# Mutating an antibody Fv against a DUF3861 family protein

Target, a DUF3861 family protein from Hyphomicrobiales (possibly one domain of it): MSKPVPDKAEVALEYPDKFYVGTFERSSRFEAHLEPSGLALTLERPGAEDVRKSIHLHLHYGLLAAILKEIATGVAALPGDDSLHRDQLREAVTALHDSLRTP

Starting Fv, numbered sequentially along each chain: VH: QVQLVQSGGGVVQPRRSLRLSCAASGFTFSDYGMHWVRQAPGKGLEWVAVINSDGSEKYYADSVKGRFTVSRDNSKNTLYLQMNSLRAEDTSVYYCARNPNPDGGGFIYFGGTETWGQGTLVTVSS VL: QPVLTQPPSASGSPGQRVTISCSGSSSNKRIYPVNWYQQLPGTAPKLLIYSNSKRPSGVPDRFSGSKSGTSASLAISGLQSEDEAVYYCAAIVSLSSIEYVFGGGTKLTVL

Predicted structure:
Amino acid sequence: MSKPVPDKAEVALEYPDKFYVGTFERSSRFEAHLEPSGLALTLERPGAEDVRKSIHLHLHYGLLAAILKEIATGVAALPGDDSLHRDQLREAVTALHDSLRTP
Amino acid sequence: QVQLVQSGGGVVQPRRSLRLSCAASGFTFSDYGMHWVRQAPGKGLEWVAVINSDGSEKYYADSVKGRFTVSRDNSKNTLYLQMNSLRAEDTSVYYCARNPNPDGGGFIYFGGTETWGQGTLVTVSS
Amino acid sequence: QPVLTQPPSASGSPGQRVTISCSGSSSNKRIYPVNWYQQLPGTAPKLLIYSNSKRPSGVPDRFSGSKSGTSASLAISGLQSEDEAVYYCAAIVSLSSIEYVFGGGTKLTVL
Repeated sequence: MSKPVPDKAEVALEYPDKFYVGTFERSSRFEAHLEPSGLALTLERPGAEDVRKSIHLHLHYGLLAAILKEIATGVAALPGDDSLHRDQLREAVTALHDSLRTP
Repeated sequence: QVQLVQSGGGVVQPRRSLRLSCAASGFTFSDYGMHWVRQAPGKGLEWVAVINSDGSEKYYADSVKGRFTVSRDNSKNTLYLQMNSLRAEDTSVYYCARNPNPDGGGFIYFGGTETWGQGTLVTVSS
Repeated sequence: QPVLTQPPSASGSPGQRVTISCSGSSSNKRIYPVNWYQQLPGTAPKLLIYSNSKRPSGVPDRFSGSKSGTSASLAISGLQSEDEAVYYCAAIVSLSSIEYVFGGGTKLTVL
């Protein structure tokens, strides 16, 4: 079930001779589902066909795991005093870790 | 011929308002995103704003956020810039410019601008 | 405020090759596709290069562009007197602010 985007995402699509940018903000929705091969991720701005936009990504588990490892490296570079964002990430990672420990 | 013809400039006192117009011809106006770019006398170019083809997405430079509003009337093939709370540092030649490719709905093209209006001078003097 | 840094001036003799650099500030981790504009005095800018290296129709192939990381370069070979102008790079420099940014401009003098 899709949920409201809590803050925002910016998405860019780059071709050799084209560059497009769009945003998904609090009026947009996201959906994240695990499938047998990986994570299905959707960002969607609902509305009439002319103003509607969406992206769909499917990240296989090997890539998803690699991304999580890169995030761990990047957290060391975050300001030490940014407790709000660190707490948000810690809470989410703890939930994921606990779920993976429980068969 | 693809053309952008500008109007609405002039001399105005600080904290007053002014609306610039940019009339389009020679292409399907409703397919393209539009930009405003300004240039202070003797200075470089400064991007001001963009609006996508149907007006549903707008972005502004920090220097004008909250004071300027970009809009368009596709039935009149006209782009507008409403400039409120004008300051001396807003004194510039203002250009409208068209994206060279149609927009992708709610996604805006940022790959340069080929078609430019002739420019209109706005002078904000105290 | 995101910036693109260009040298304020450049010069060359007819027939020579000149390059003009464009780089993001230390606060910008990358720049996205770079466009280059030529502006003659008293006129609107003219697009010379888009998508880092592509030329619009009617732009001579002696103008070329490239990008590497946070830096871009415009090269003008076979320099001619009519190339004397101000040259600007432009790009989105950060997705988080969705802002199209022009460099400060480079005044090219043909000696």

All structures and binding effects described here were computed, and none was measured.

## Trial 1: L:L95W

L:L95W was disfavored by the calculation relative to the starting design. In CDR-L3, L:L95 had rested against target residues A12 and V21 (H: and L: mark the antibody's heavy and light chains, and unprefixed residues are the target's). With tryptophan there, the complex could not be modelled reliably, so its contacts were unknown. The rigid indole may have been too large for a spot that accommodated leucine. The starting sequence remained the working design, the best so far and the parent of each new variant.

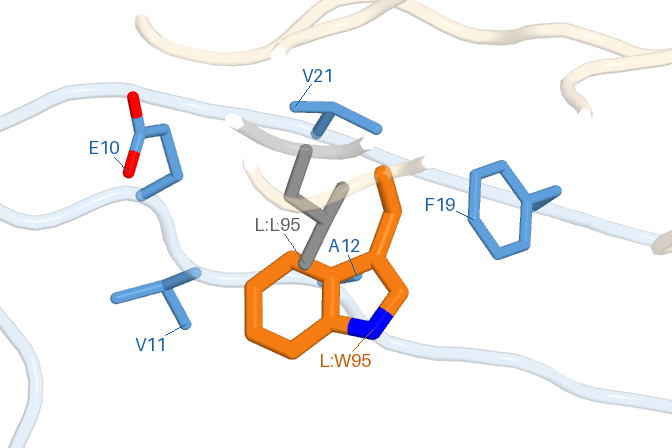
L:L95W near target A12 and V21, with the old side chain in gray, the new one in orange and target residues in blue. Here and below, any dashes link polar atoms that lie close in one sampled model; the text goes by what most predictions agree on, which may be fewer bonds.

## Trial 2: H:P102F/H:I108V/L:Y32H

The predicted effect of H:P102F/H:I108V/L:Y32H was negative, and the mutations were dropped. In CDR-H3, the backbone of H:P102 had hydrogen-bonded to Y20, and that of H:I108 to the backbone of V21. In CDR-L1, L:Y32 had lain against F19. All three mutations thus touched residues holding the same target strand. No trustworthy binding geometry emerged, and the loss could not be assigned to any one of them.

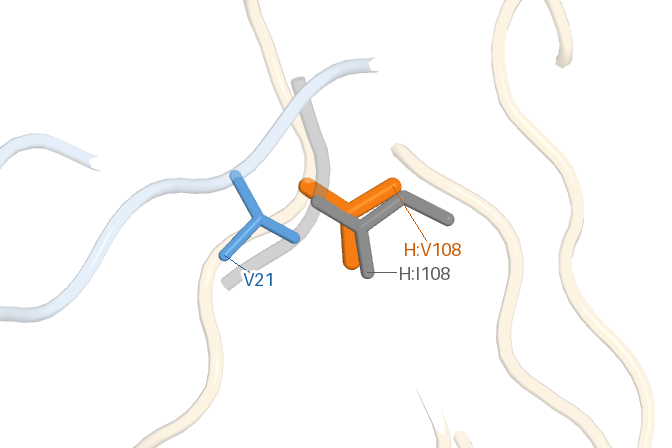
H:I108V beside target V21.

## Trial 3: H:F110M

H:F110M was favored by the calculation and entered the working design. Like the phenylalanine before it, this CDR-H3 methionine made a main-chain hydrogen bond with the backbone of F19 and nestled against F19 and V21. Alternate residues of a strand point the same way, so those side chains form a shared hydrophobic patch, which a flexible methionine may have fitted more comfortably than a rigid ring.

The contacts themselves did not explain the gain. H:Y109 even lost its hydrogen bond to the D17 backbone, while L:L95 lost touch with V21 and L:I98 with T23.

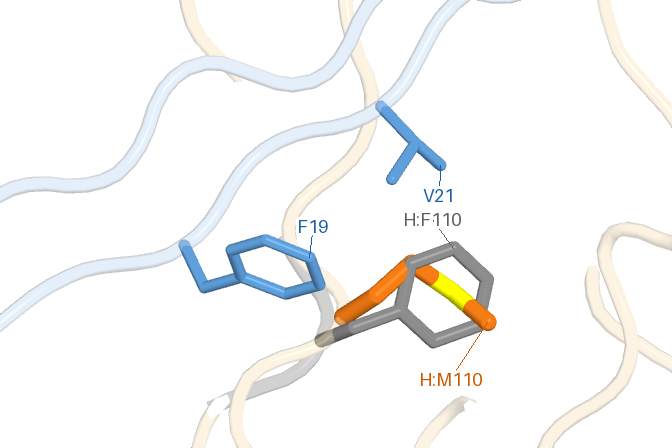
H:F110M with target F19 and V21.

## Trial 4: H:N101D/H:P102F/L:Y32F

By the score, H:N101D/H:P102F/L:Y32F was inferior to the working design and was set aside. H:N101, in CDR-H3, had only grazed D17, K18 and Y20, whereas aspartate lay against K18, formed a salt bridge with it and hydrogen-bonded to Y20. H:F102 kept the backbone bond to Y20, and L:F32 stayed against F19. A close approach between the like charges of H:D54 and D50 also disappeared.

These apparently helpful changes left the outcome unexplained. Removing proline may have loosened the loop, or shedding water from the aspartate may have cost more than its salt bridge returned, but the mutations were not separated.

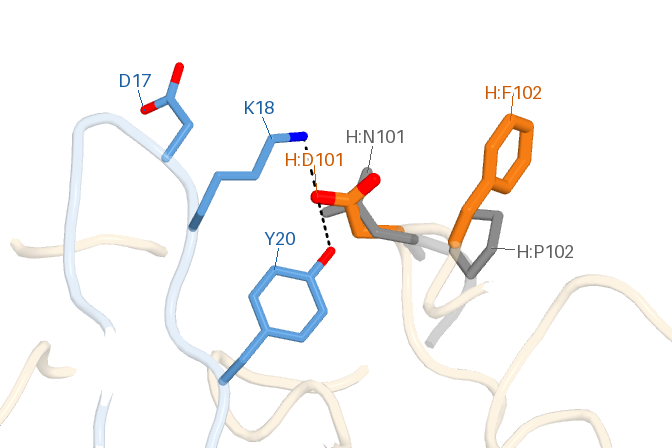
H:N101D and H:P102F near target D17, K18 and Y20.

## Trial 5: L:I98F

The calculation disfavored L:I98F, so isoleucine stayed. This CDR-L3 residue had touched E10 and V21, and phenylalanine extended that footprint to G22 and T23. Around K53, H:S56 and the H:G105 backbone gained hydrogen bonds and H:E57 moved into closer contact. H:D54 no longer crowded D50, but L:K54 lost contact with P16.

A broader interface was therefore not a better one. Changes so far from the mutation suggest that the ring shifted the antibody's seating, although they did not reveal the penalty.

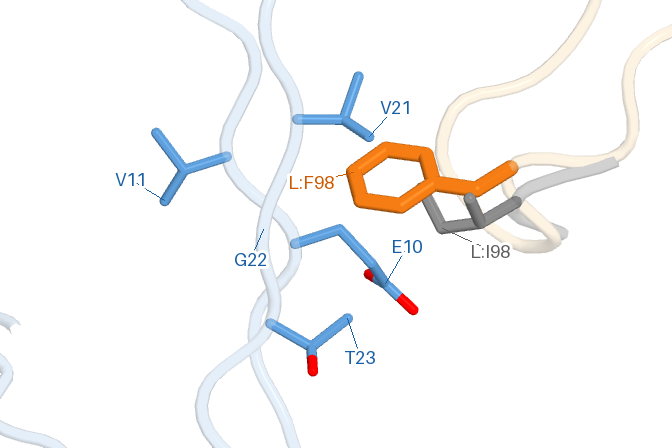
L:I98F with target E10, V21, G22 and T23.

## Trial 6: H:I108V

H:I108V had an essentially neutral predicted effect and was not adopted. Valine preserved both the backbone pairing with V21 and the packing against it, as might be expected of another β-branched residue suited to an extended chain. Elsewhere, H:N101 gained a hydrogen bond to the D17 backbone and the H:D54 approach to D50 disappeared, while H:F107 lost V11 and L:K54 lost P16. These small shifts may have cancelled out.

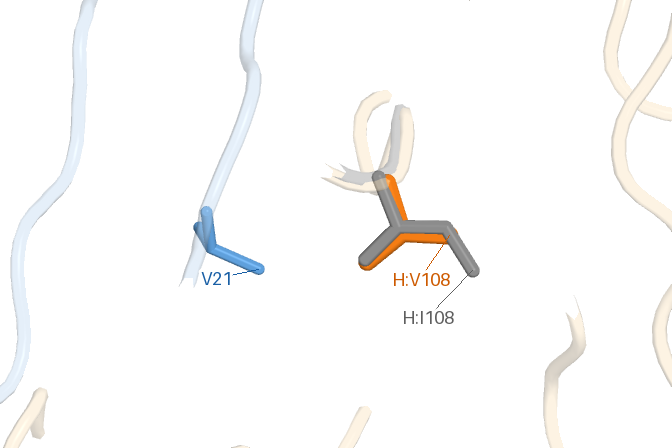
H:I108V against target V21.

## Trial 7: H:D54Q/H:G104I/H:Y109Q

H:D54Q/H:G104I/H:Y109Q was superior by the score, and all three mutations joined H:F110M in the working design. In CDR-H2, neutral glutamine replaced the aspartate beside the negatively charged D50 and made only marginal contact with it. In CDR-H3, H:G104 had scarcely reached Y20, whereas isoleucine packed against it. H:Q109 kept the former tyrosine's contact with Y20 but gave up K18. In the light chain, L:S51 gained a hydrogen bond to the D17 backbone and L:I92 left F19.

Less repulsion and better cover for Y20 were both plausible contributors, but neither was isolated. The like-charge approach had also vanished in trials 4 to 6 without a net benefit.

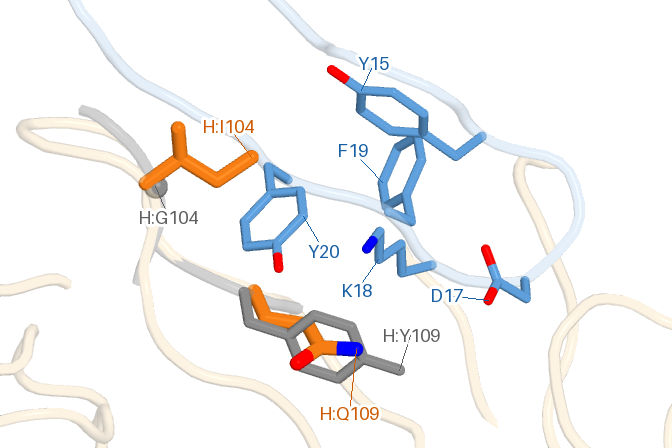
H:Y109Q and H:G104I near target K18 and Y20.

## Trial 8: H:I108V

Applied to the updated working design, H:I108V had a positive predicted effect and was carried forward. The backbone pairing with V21 was unchanged. The new contacts arose elsewhere in CDR-H3, where H:N101 settled against K18 and H:I104 reached Y15.

Removing a methyl group may have let the loop, now carrying H:I104 and H:Q109, sit more closely on the target. The same mutation had been neutral in trial 6, so its value depended on the surrounding sequence.

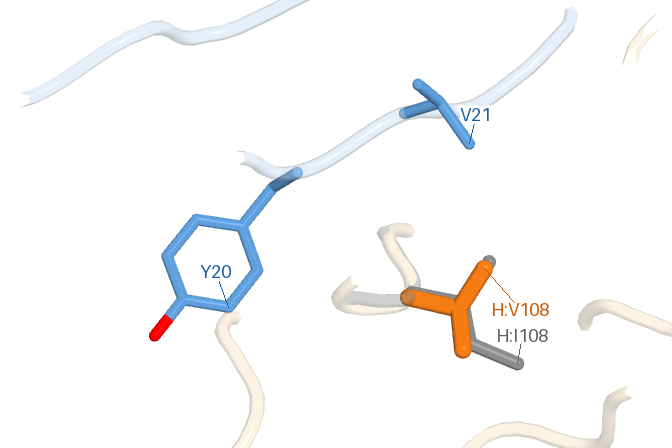
H:I108V beside target Y20 and V21.

## Trial 9: H:G106E

H:G106E was strongly disfavored by the calculation and was discarded. The backbone of this CDR-H3 glycine had hydrogen-bonded to K53. Glutamate lost that bond and instead lay against D50, V51 and K53, without forming a salt bridge to the lysine. Its neighbor H:F107 also lost contact with L13.

Glycine can adopt backbone angles that are costly for other residues, and the loop may have needed that freedom. Bringing a carboxylate near D50 could have added to the penalty.

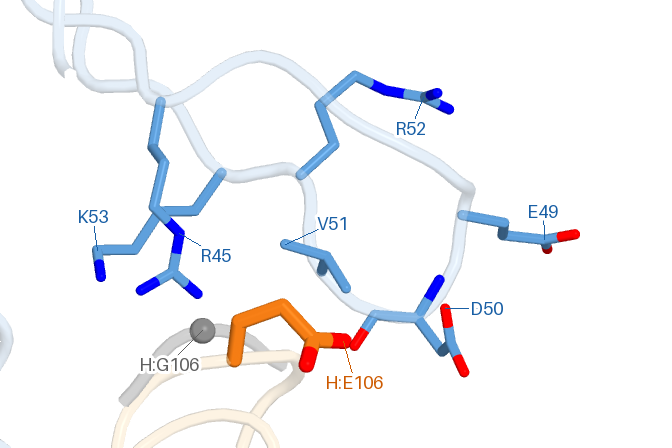
H:G106E near target D50, V51 and K53.

## Trial 10: H:F107Y

The score barely distinguished H:F107Y from the working design, which kept its phenylalanine. That CDR-H3 ring had sat among V11, L13, V21, G22 and I55, a largely hydrophobic surface spanning several strands. Tyrosine retained most of these partners but exchanged I55 for K53. Elsewhere, H:I104 lost Y15 and L:S51 lost its bond to the D17 backbone. The shared aromatic ring probably did the useful work, and the added hydroxyl found no hydrogen-bond partner on the target.

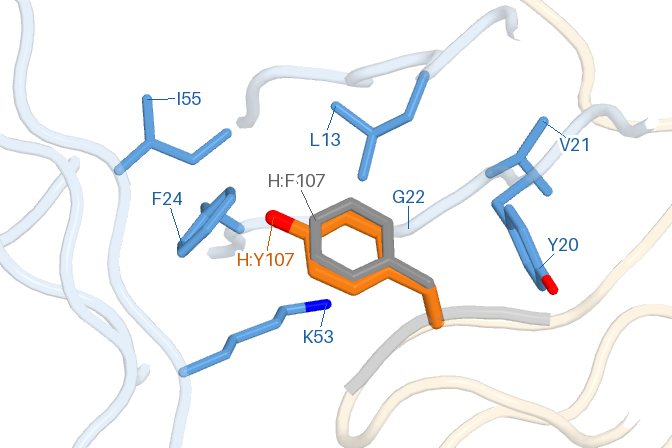
H:F107Y among target L13, V21, G22, K53 and I55.

## Trial 11: H:Q109V

For H:Q109V, the predicted effect was large and negative, and glutamine was retained. Valine still touched Y20, but the rest of the loop changed. H:N101 lost K18, H:I104 lost Y15, and H:F107 lost L13 while picking up Y20. The contacts gained in trial 8 were thus undone.

Tyrosine and glutamine had both been accommodated here, and each is longer than valine, polar at the tip and unbranched at the β-carbon. A short, branched side chain may have supported the loop less well.

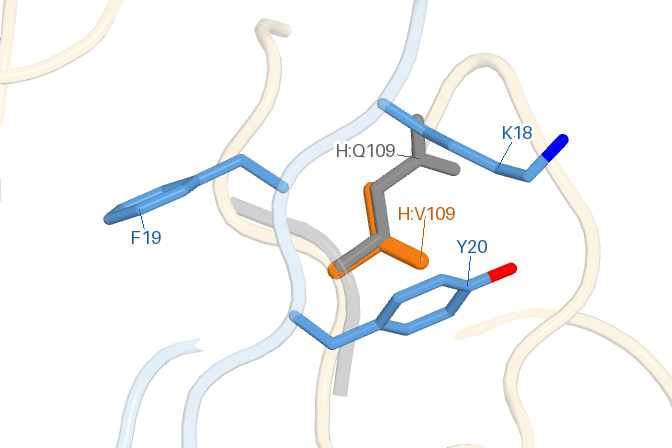
H:Q109V beside target K18, F19 and Y20.

## Trial 12: H:G106F/H:V108G/H:Q109L

H:G106F/H:V108G/H:Q109L was far inferior by the score and was not kept. These CDR-H3 positions had supplied the backbone bond to K53, the pairing with V21 and packing against Y20, respectively. The variant yielded no dependable model of the complex. Replacing the loop's glycine with a bulky ring, while putting a flexible glycine into the paired segment, could have disrupted its shape, though the individual effects were unknown.

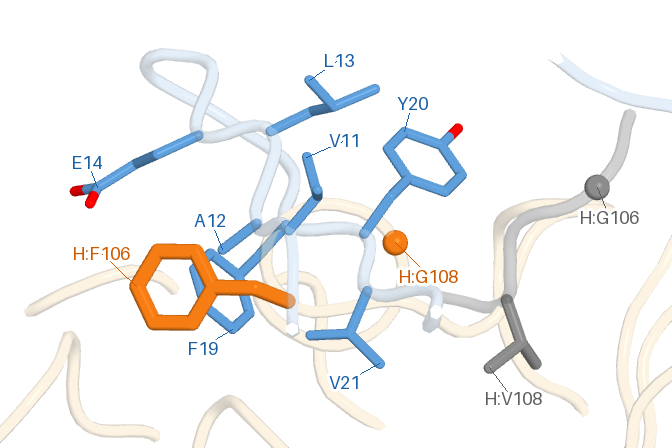
H:G106F and H:V108G, with the variant laid onto the earlier design's pose, near target L13, Y20 and V21.

## Trial 13: L:S51M

The calculation neither favored nor disfavored L:S51M, so the working design stood. In CDR-L2, serine had touched D17 and hydrogen-bonded to its backbone. Methionine gave up that bond and spread across P16, D17, K18 and F19, while H:I104 lost Y15. Wider packing at this target turn apparently made up for what was lost, and no more.

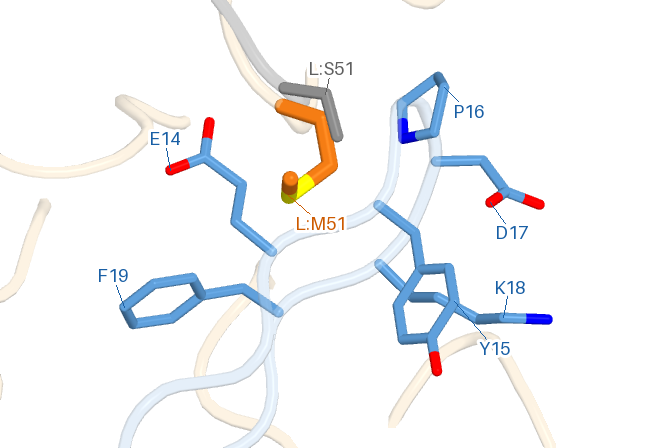
L:S51M along target P16, D17, K18 and F19.

## Trial 14: H:S56Y/H:F107Q/H:Q109V

The calculation heavily disfavored H:S56Y/H:F107Q/H:Q109V, and it was dropped. In CDR-H2, H:S56 had touched V51 and bonded to R45 through its backbone. H:F107 had covered the hydrophobic surface around L13 and V21, and H:Q109 had rested on Y20. The variant could not be placed on the target with confidence.

H:Q109V alone had already been very costly in trial 11. A polar glutamine at H:107 seems a poor match for that surface, but neither it nor H:S56Y was tested separately.

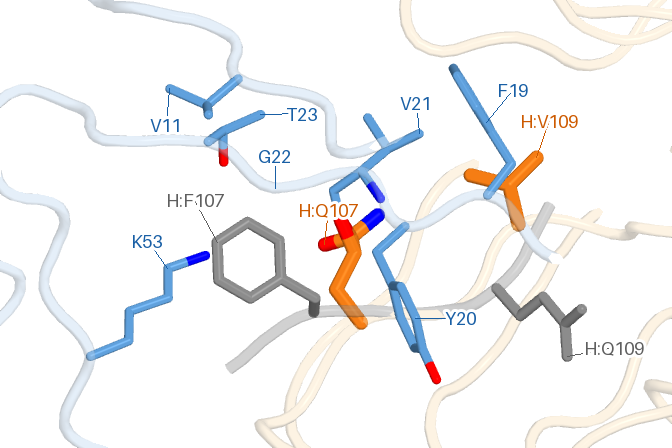
H:F107Q and H:Q109V near target Y20, V21 and G22.

## Trial 15: L:I98L

L:I98L left the score about where it was and was not taken up. Leucine touched E10 and V21 just as isoleucine had. Together with trial 5, this suggested that the position tolerated differently branched aliphatic side chains of the same size more readily than a larger aromatic one.

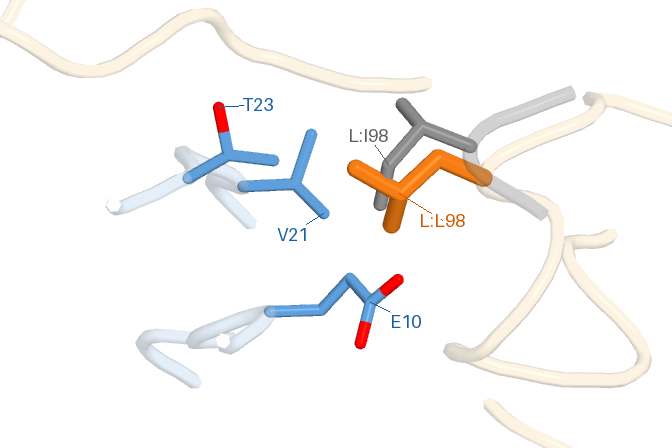
L:I98L with target E10 and V21.

## The final design

The best design overall came from trial 8 and carried H:D54Q/H:G104I/H:I108V/H:Y109Q/H:F110M, with the light chain unchanged. It was far superior to the start by the score, and its predicted interface was of moderate confidence.

Final Fv: VH: QVQLVQSGGGVVQPRRSLRLSCAASGFTFSDYGMHWVRQAPGKGLEWVAVINSQGSEKYYADSVKGRFTVSRDNSKNTLYLQMNSLRAEDTSVYYCARNPNPDIGGFVQMGGTETWGQGTLVTVSS VL: QPVLTQPPSASGSPGQRVTISCSGSSSNKRIYPVNWYQQLPGTAPKLLIYSNSKRPSGVPDRFSGSKSGTSASLAISGLQSEDEAVYYCAAIVSLSSIEYVFGGGTKLTVL

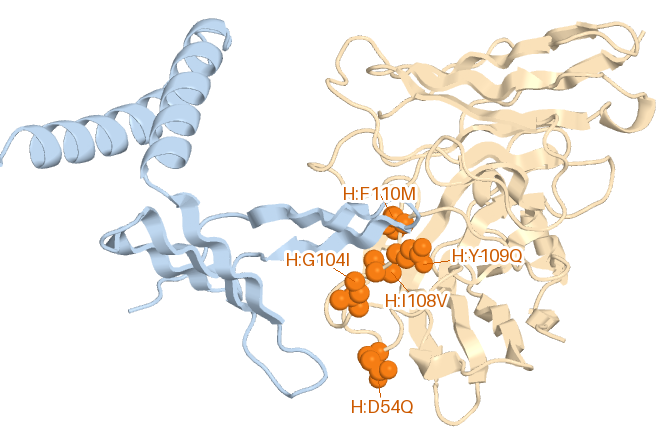
The final complex, with the target in pale blue, the antibody in pale orange and side chains that differ from the start as orange spheres.

## What this target wants from a binder

The predictions favored a CDR-H3 that paired with the backbone of F19 and V21, with valine at H:108 and methionine at H:110. Around that anchor, they favored glycine at H:106, an aromatic ring at H:107 over L13 and V21, and glutamine rather than valine at H:109. Isoleucine at H:104, covering Y15 and Y20, and a neutral H:54 near D50 were favored as part of a group.

The light chain covered F19 through L:Y32 and L:P33, and was best left with medium-sized aliphatic residues at L:95 and L:98. Serine and methionine served about equally at L:51. The salt bridges from H:E57 to R45 and K53, and the hydrogen bonding of H:Y59 to T23, were present in both the starting and final models but were never tested by mutation.

The predictions argued against glutamate at H:106, valine at H:109 and bulky aromatics at L:95 or L:98. Extra contacts alone did not ensure better predicted binding, and the designs that fared best kept CDR-H3 seated along the target strand.